# Nanobody swaps against a helical patch on a Burkholderiales ATPase

The surface this nanobody covered was a mostly helical patch on an ATPase with chaperone activity from Burkholderiales. It presented several leucines among small residues, along with an arginine and two adjacent aspartates. All structures and outcomes here were computed rather than measured, so they are plausible but untested.

Target sequence: MSDDQLTPLPESFLALLGGRPVRGQAAQAELRGRYELCEDLASTLVPSAQALLHDDGLTEEDVLWRCHLGLAQPASGLQPGEAGWVVRRLAELLNWPCPPLDEAA

Starting nanobody: QVQLVESGGALVQPGGSLRLSCAASGFSAFFNNIRWYRQAPGKEREWVAGILHFIGLTKYEDSVKGRFTISRDDARNTVYLQMNSLKPEDTAVYYCAKAKYMSYTSEVDYWGQGTQVTVSS

This is the structural model for those sequences.
């Protein structure tokens, strides 16, 4: 039986570190805090994304790109790579195809 | 603690202008759908305008479109409603609101206390 209260950090989120090790209890807690922020943001956006698709006439791809552009603004307070991660996680939660965010220019 | 404080309501003559402010605290307006509603005497509260903040989309109820403009100031965590060409029919208590989700149909989480706008001939 696993501990349902403590979810392991996903490899996709750990990849944002670029291979840098995380050492010490304070650094590990900060990393988990960043993950939880990003996961919560993706989860919070799910009903908004569905409503934008259905009520505002946007396609799934349009919604995801708009979220990405908005989250990439400095005012979001997200660190490098987090906007892309949030959008990919959002697409996963919605079961929507995710466009190649890293390759869009 | 989430709080929304409206200001700027006044008595104006038809054809006049007002700017309402909705100061938000306890949450980031950047990530949240902030809307304006109004309630005329004896009527149901109705949606007037909304801003999908970080997506940059705005929407307006048909009767105010072209006369009202919603905008934001991220540094002040404040949303504005600029009301031009005011008509007696615009007389109402104006409320700002934080929606639970970004959809324009999403339920409201928190209401401000309202600010009175009176347009009288």
């Amino acid at each position: 039986m696993s501990d349902d209260q403590l979810t392991p950090l996903p490899e996709s989120f750990l990849a944002l570190l670029g291979g840098r090790p995380v050492r010490g209890q304070a650094a590990q807690a900060e990393l988990r805090g960043r993950y939880e922020l990003c996961e919560d943001l993706a989860s919070t956006l799910v009903p908004s994304a569905q409503a934008l698709l259905h009520d505002d006439g946007l396609t799934e791809e349009d919604v995801l790109w708009r979220c990405h552009l908005g989250l990439a603004q400095p005012a979001s307070g997200l660190q490098p790579g987090e906007a892309g991660w949030v959008v990919r996680r959002l697409a996963e939660l919605l079961n929507w195809p995710c466009p190649p965010l890293d390759e869009a220019a | 603690q989430v709080q929304l404080v409206e200001s700027g309501g006044a008595l104006v003559q038809p054809g006049g202008s007002l700017r309402l402010s909705c100061a938000a605290s306890g949450f980031s307006a950047f990530f949240n759908n902030i809307r304006w509603y109004r309630q005329a005497p004896g009527k149901e509260r109705e949606w007037v305008a909304g801003i999908l903040h970080f997506i940059g989309l705005t929407k307006y109820e048909d009767s105010v479109k072209g006369r009202f403009t919603i905008s934001r100031d991220d540094a002040r965590n404040t949303v504005y409603l600029q009301m031009n060409s005011l008509k007696p029919e615009d007389t109402a208590v104006y409320y700002c609101a934080k929606a639970k989700y970004m959809s324009y149909t999403s339920e409201v989480d928190y209401w401000g206390q309202g600010t009175q706008v009176t347009v009288s001939s």

Numbering runs sequentially along each chain and follows no antibody scheme. Every swap was in the binder, and each candidate was compared with the parent sequence, meaning the best design up to that point.

## The three loops across the patch

Predicted affinity following F54L+Y104F turned out much higher, and this candidate became the parent sequence. In CDR2, L54 stayed against target L45, G70 and L71, giving up target C67 and a backbone hydrogen bond to target Q73. Its neighbour I55 gained target L52 and C67, plus a backbone hydrogen bond to target R66. In CDR3, F104 kept its contact with target D56 and added a backbone hydrogen bond to it. The smaller leucine may have let CDR2 settle better, but neither swap was tested alone.

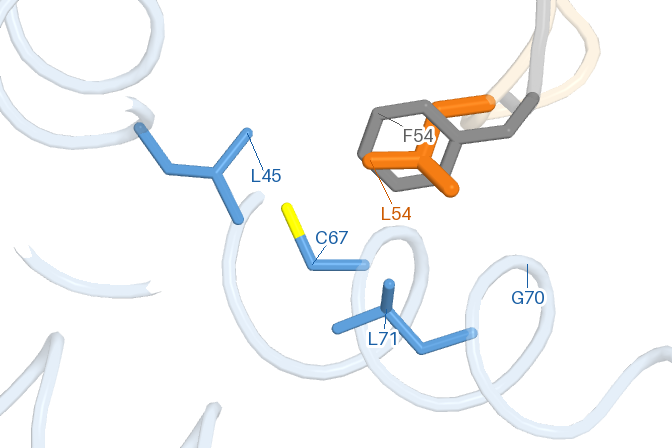
F54L with the old side chain in gray, the new one in orange, and target L45, C67, G70 and L71 in blue. The close-ups each come from a single predicted structure, whose polar contacts are dashed; only those that persist from model to model count as bonds in the text.

The binder bearing F31L+F104G was predicted to engage the target far less tightly than the parent sequence did. F31 in CDR1 had rested against target L41, L71 and S76, and F104 against target D56. The candidate could not be placed reliably, so its contacts were unknown. Removing aromatic rings from separate loops may have left too little to anchor it.

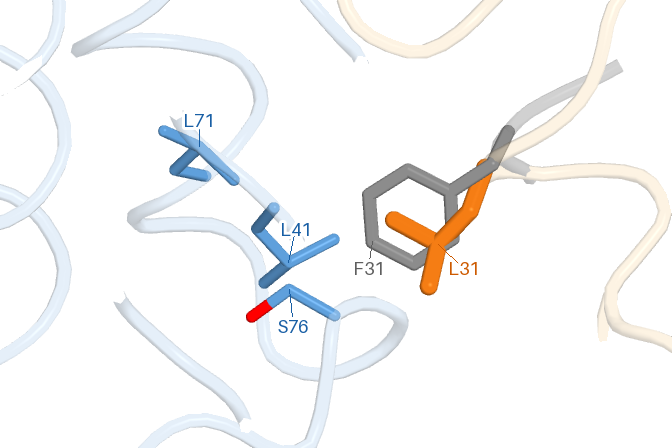
F31L beside target L41, L71 and S76.

For F30Q, binding was expected to fall. The phenylalanine had covered target A75 and S76, whereas glutamine found no lasting partner. These small target residues probably offered a shallow surface better suited to a flat ring than to a flexible amide.

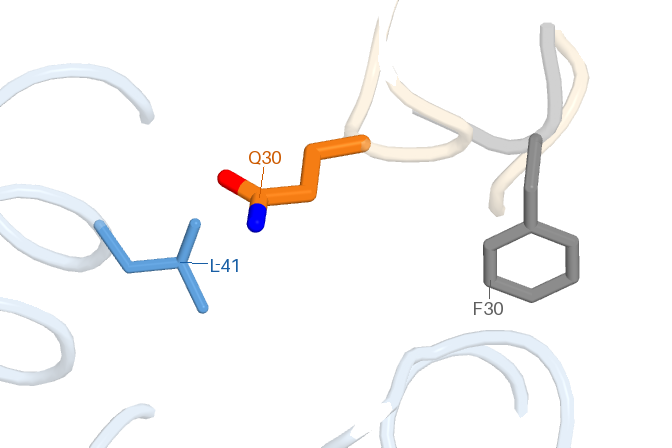
F30Q near target L41, with the old binder superimposed on the new pose.

Here L57Q+T105R lowered predicted binding. Binder L57 had leaned on target L58 and R66, but glutamine only grazed that arginine, and binder I55 lost its backbone hydrogen bond to it. Binder R105 lay against target D55 without the hydrogen bond threonine had made. Either swap could have been responsible, and placing a positive charge by the aspartate did not rescue the pair.

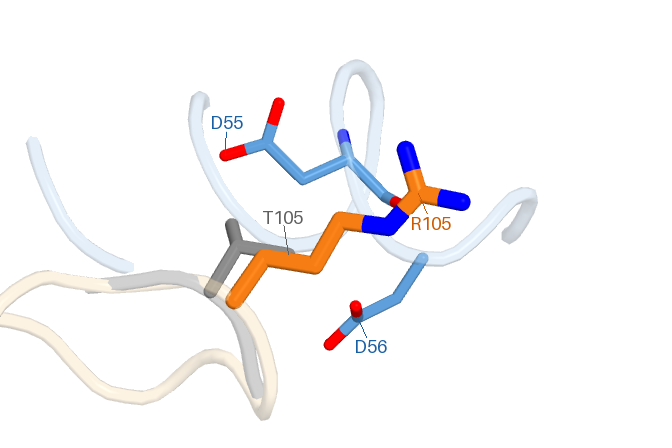
T105R beside target D55 and D56.

Introduced into this binder, L57D was a large setback for modelled binding. Aspartate formed a salt bridge with target R66 in place of leucine's contacts with target L58 and R66. Binder I55 also lost target C67 and its backbone bond to target R66, while binder F104 lost its backbone bond to target D56. A charged group pays to shed its water, and the ion pair apparently could not cover both that cost and the lost contacts.

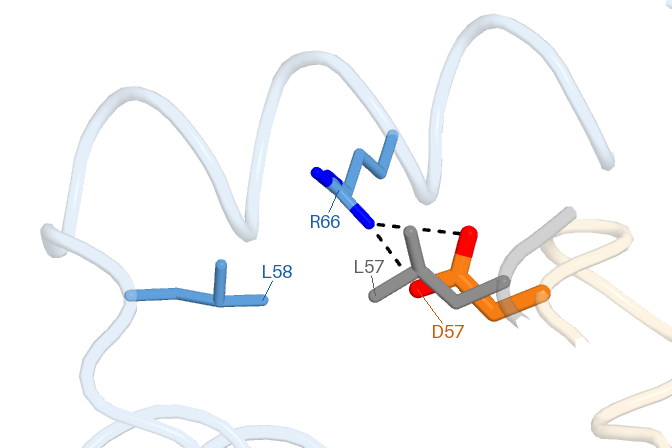
L57D beside target L58 and R66.

## CDR3 and the edge of CDR1

Computed affinity following F104N came out much lower. Asparagine held no steady contact, whereas phenylalanine had touched target D56 and made a backbone hydrogen bond with it. Binder K59 gained a salt bridge to that aspartate, but binder L57 came away from target L58 and R66. The ring may therefore have helped seat CDR2 as well as its own loop.

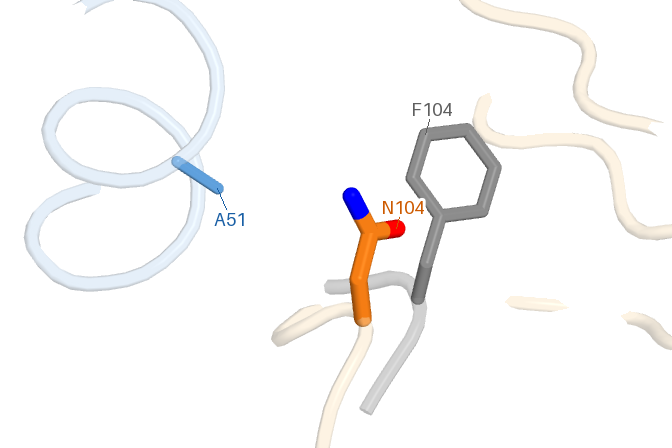
F104N near target A51, with the old binder superimposed on the new pose.

The candidate bearing Y101L was predicted to hold the target more tightly, and it became the parent sequence. Both tyrosine and leucine sat against target P47, so the contacts alone did not explain the gain. A compact aliphatic side chain may simply have fitted the nonpolar proline ring better.

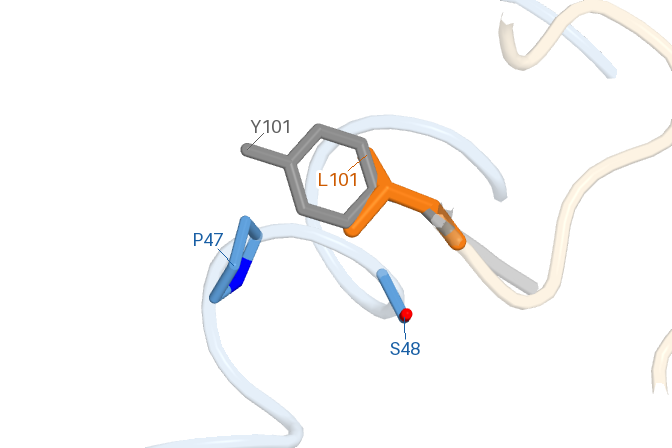
Y101L beside target P47 and S48.

For A29I, binding was expected to stay about level, and the swap was not kept. Neither alanine nor isoleucine made a persistent contact with the target, so the added hydrophobic bulk in CDR1 presumably had nothing there to cover.

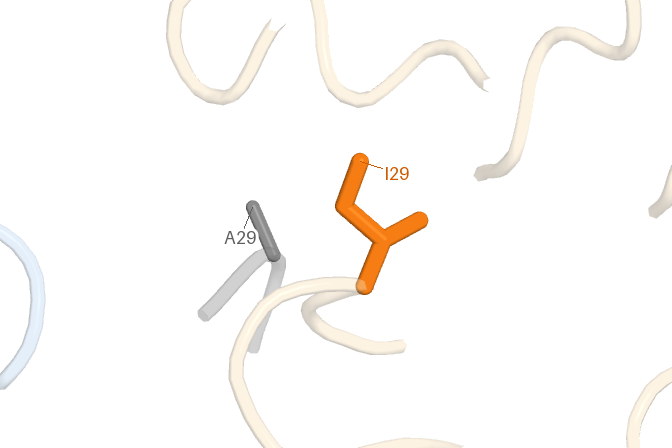
A29I, with no target residue close enough to be drawn.

## Loop contacts around target R66 and P47

Here I55Q reduced predicted binding. Glutamine preserved the contacts with target L52 and R66, including the backbone hydrogen bond, but lost target C67. A polar amide was probably a poor match for a site lined by leucine, cysteine and the hydrocarbon stem of arginine.

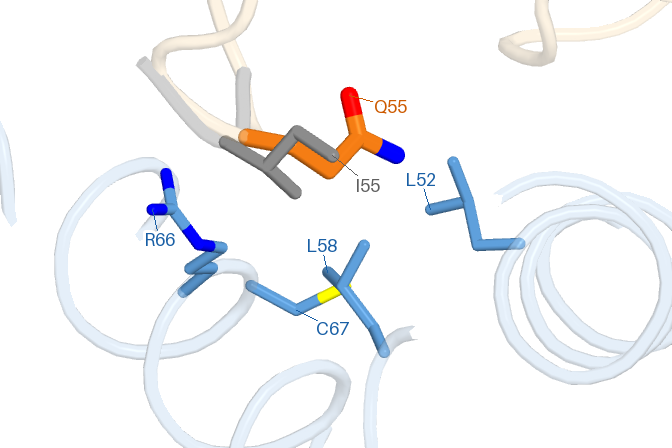
I55Q among target L52, L58, R66 and C67.

Introduced into CDR3, L101R was a major setback for predicted binding. Arginine still reached target P47, as leucine had, so no lost partner accounted for the drop. One likely reason was that proline offered nothing to compensate a partly buried charge.

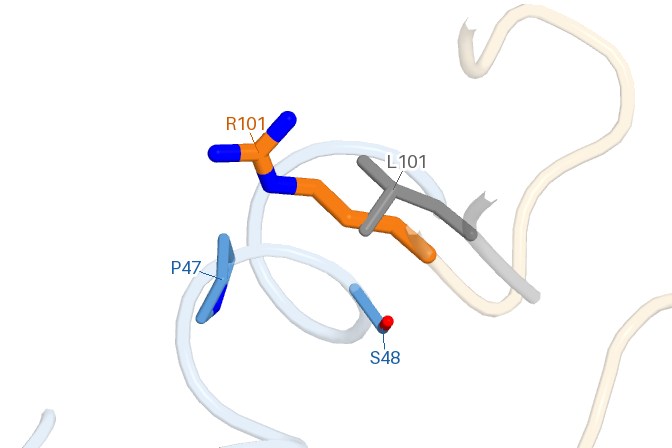
L101R beside target P47 and S48.

Modelled affinity following M102Q turned out essentially unchanged, and methionine stayed. The backbone hydrogen bond to target S48 survived, and glutamine also nestled against that serine. Elsewhere, binder L54 picked up target L45 and binder S103 hydrogen bonded to target D56, while binder I55 lost target C67. An interaction made through the backbone can tolerate a new side chain, which may explain the even result.

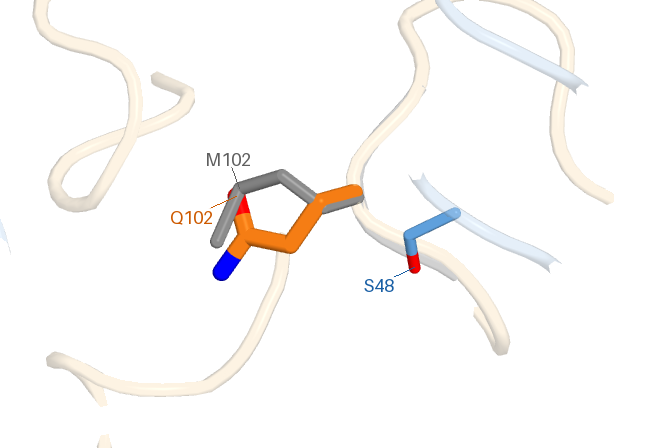
M102Q beside target S48.

The binder bearing L101T was predicted to engage less tightly than the parent sequence. Threonine touched target S48 instead of P47. Being shorter and more polar than leucine, it seemed less able to cover the proline.

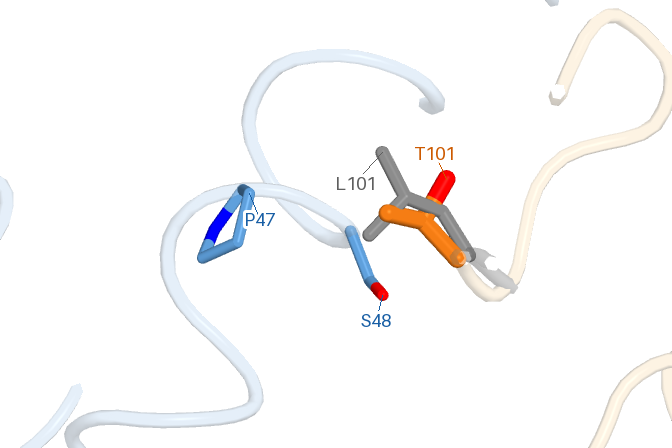
L101T beside target P47 and S48.

## CDR2 and CDR1 along target R66 to S76

For I55F, binding was expected to rise, and the swap was carried forward. Phenylalanine kept isoleucine's partners, target L52, R66 and C67, along with the backbone bond to the arginine. Binder L54 gained target L45, although binder F31 lost target L71. Taken with the glutamine result, this suggested a site that preferred nonpolar side chains and had room for a larger one.

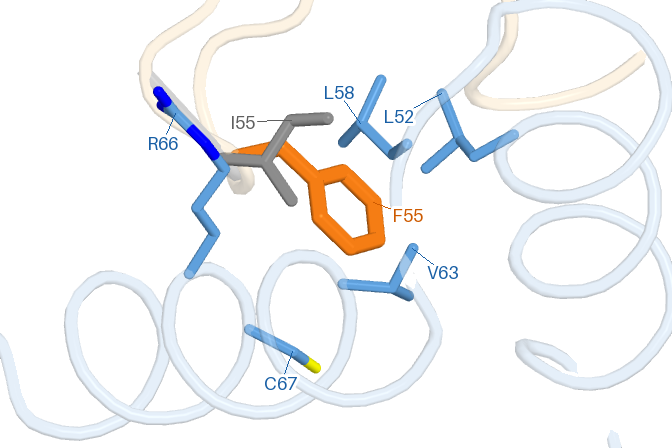
I55F among target L52, L58, V63, R66 and C67.

Here H53A raised predicted binding and joined the parent sequence. Histidine had only brushed target Q73, and alanine had no stable target contact, so direct contacts did not explain the improvement. Trimming the side chain might have eased the positioning of the CDR2 residues that followed it.

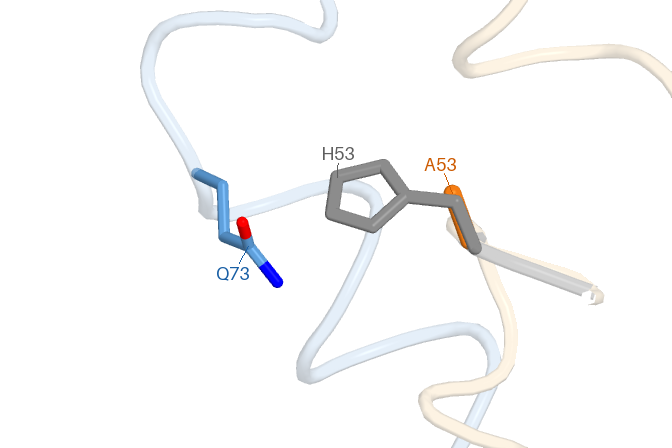
H53A near target Q73.

Introduced together, F30Y+L57D were a large setback for computed binding. Tyrosine retained the ring's contacts with target G70, A75 and S76 and added a hydrogen bond to that glycine's backbone. Binder D57 again traded leucine's packing for a salt bridge to target R66. Binder F55 and G56 lost their backbone bonds to that arginine, and binder L54 left target L45. Since L57D alone had been very costly in an earlier parent sequence, it was the likelier cause, leaving the effect of F30Y unresolved.

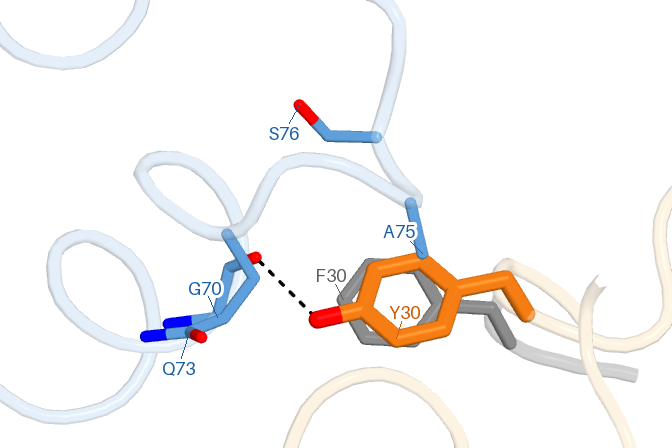
F30Y beside target G70, Q73, A75 and S76.

## The helix under CDR3 and the neighbouring loops

Predicted affinity following L101S+M102L turned out lower. Serine gave up target P47 and only skimmed target S48, while binder L102 maintained the backbone bond to the latter. Binder S103 lost target A51, and binder F104 lost its backbone bond to target D56. The result echoed the shortening of position 101 to threonine, although M102L could also have contributed.

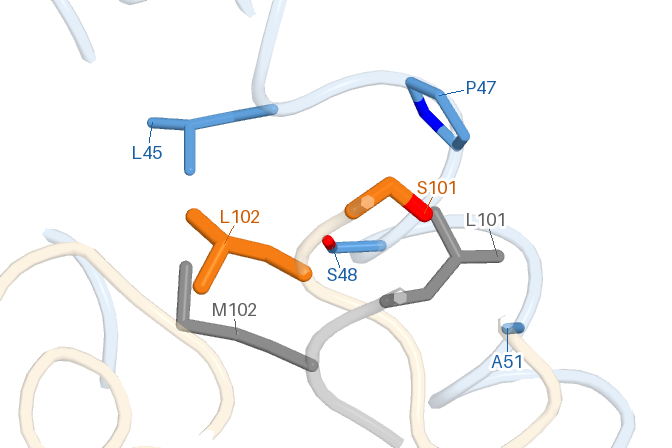
L101S+M102L beside target L45, P47, S48 and A51.

The candidate bearing L57F+S103E was modelled as binding less tightly than the parent sequence. Binder F57 kept target L58 and R66 and extended to target L52 and D56. Binder E103 kept target A51 and added target L52, but brought its negative charge close to target D55 and D56. Binder T105 also stopped resting against target D55. Repulsion plausibly outweighed the extra packing, though the two swaps were not separated.

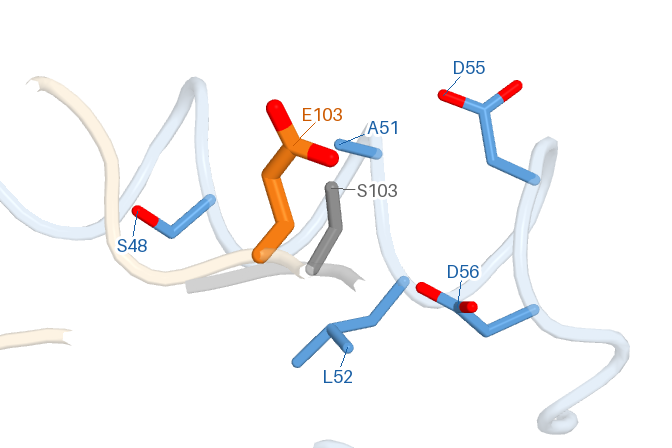
S103E among target S48, A51, L52, D55 and D56.

For F31S+G56R, binding was expected to fall sharply. Serine held none of phenylalanine's contacts with target L41, L71 and S76. Binder R56 kept the backbone bond to target R66 and reached target L69, while binder L54 lost target G70. Uncovering the leucines beneath binder F31 was a reasonable explanation, but replacing a flexible glycine could also have strained CDR2.

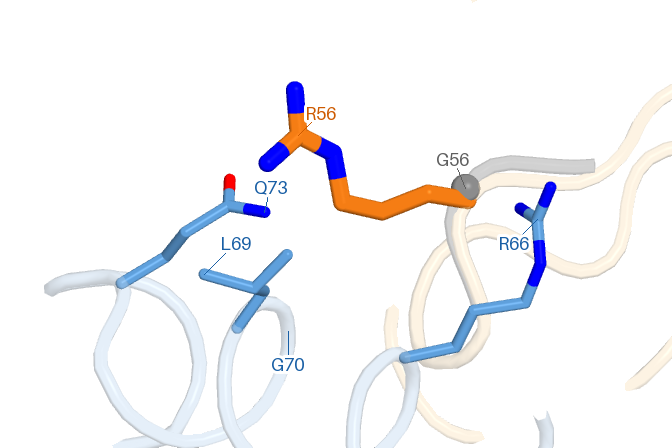
G56R beside target R66, L69, G70 and Q73.

Here S103T kept predicted binding roughly steady and was not adopted. Threonine touched target S48 in addition to A51, and binder M102 gained target L45. However, binder F104 lost both its packing and its backbone bond with target D56, so the gains and losses may have cancelled.

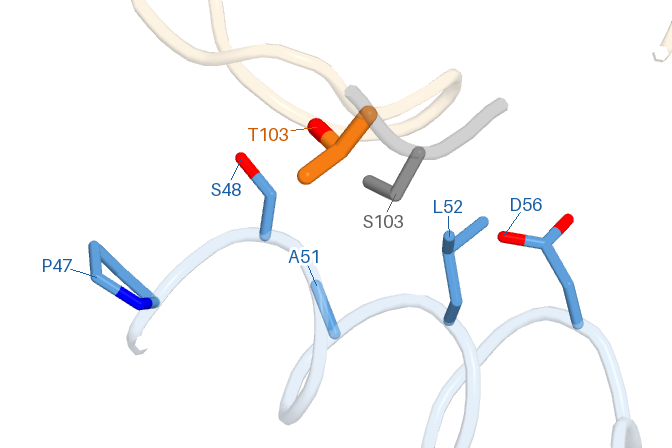
S103T among target P47, S48, A51, L52 and D56.

## The whole interface

The best design overall carried H53A+F54L+I55F+Y101L+Y104F. It was predicted to bind far better than the starting nanobody, and its interface was modelled with confidence.

Final sequence: QVQLVESGGALVQPGGSLRLSCAASGFSAFFNNIRWYRQAPGKEREWVAGILALFGLTKYEDSVKGRFTISRDDARNTVYLQMNSLKPEDTAVYYCAKAKLMSFTSEVDYWGQGTQVTVSS

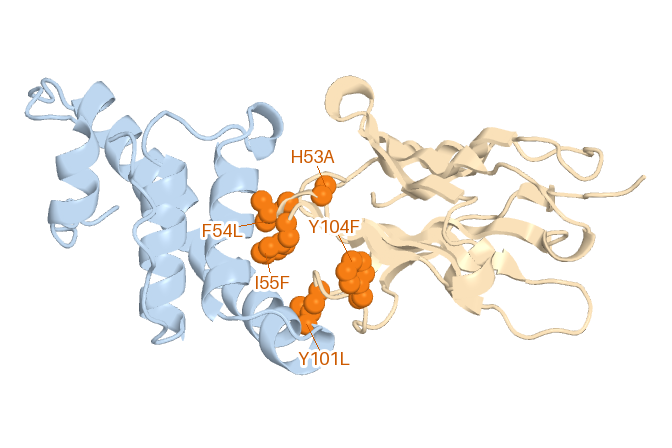
The final complex, with the target in pale blue, the binder in pale orange and side chains that differ from the start as orange spheres.

Against this target, the predictions favored nonpolar side chains across all three loops. In CDR1, F30 covered target G70, A75 and S76, and F31 covered target L41, L71 and S76, although the evidence for F31 came only from paired swaps. In CDR2, the favored arrangement was a small residue at 53, leucine at 54 (introduced only alongside Y104F), phenylalanine at 55 against target L52, R66 and C67, and leucine at 57 against target L58 and R66. Backbone hydrogen bonds from binder F55 and G56 to target R66 accompanied that packing.

In CDR3, the predictions favored leucine at 101 over target P47 and phenylalanine at 104 beside target D56, with binder T105 hydrogen bonded to target D55. Binder positions 102 and 103 tolerated glutamine and threonine, respectively.

The predictions argued against polar replacements at binder positions 30, 55, 101 and 104, and less certainly against an acid at 103 near the target's aspartates. They strongly disfavored arginine at binder 101 and aspartate at binder 57, where even a salt bridge was a poor trade for a well-seated leucine.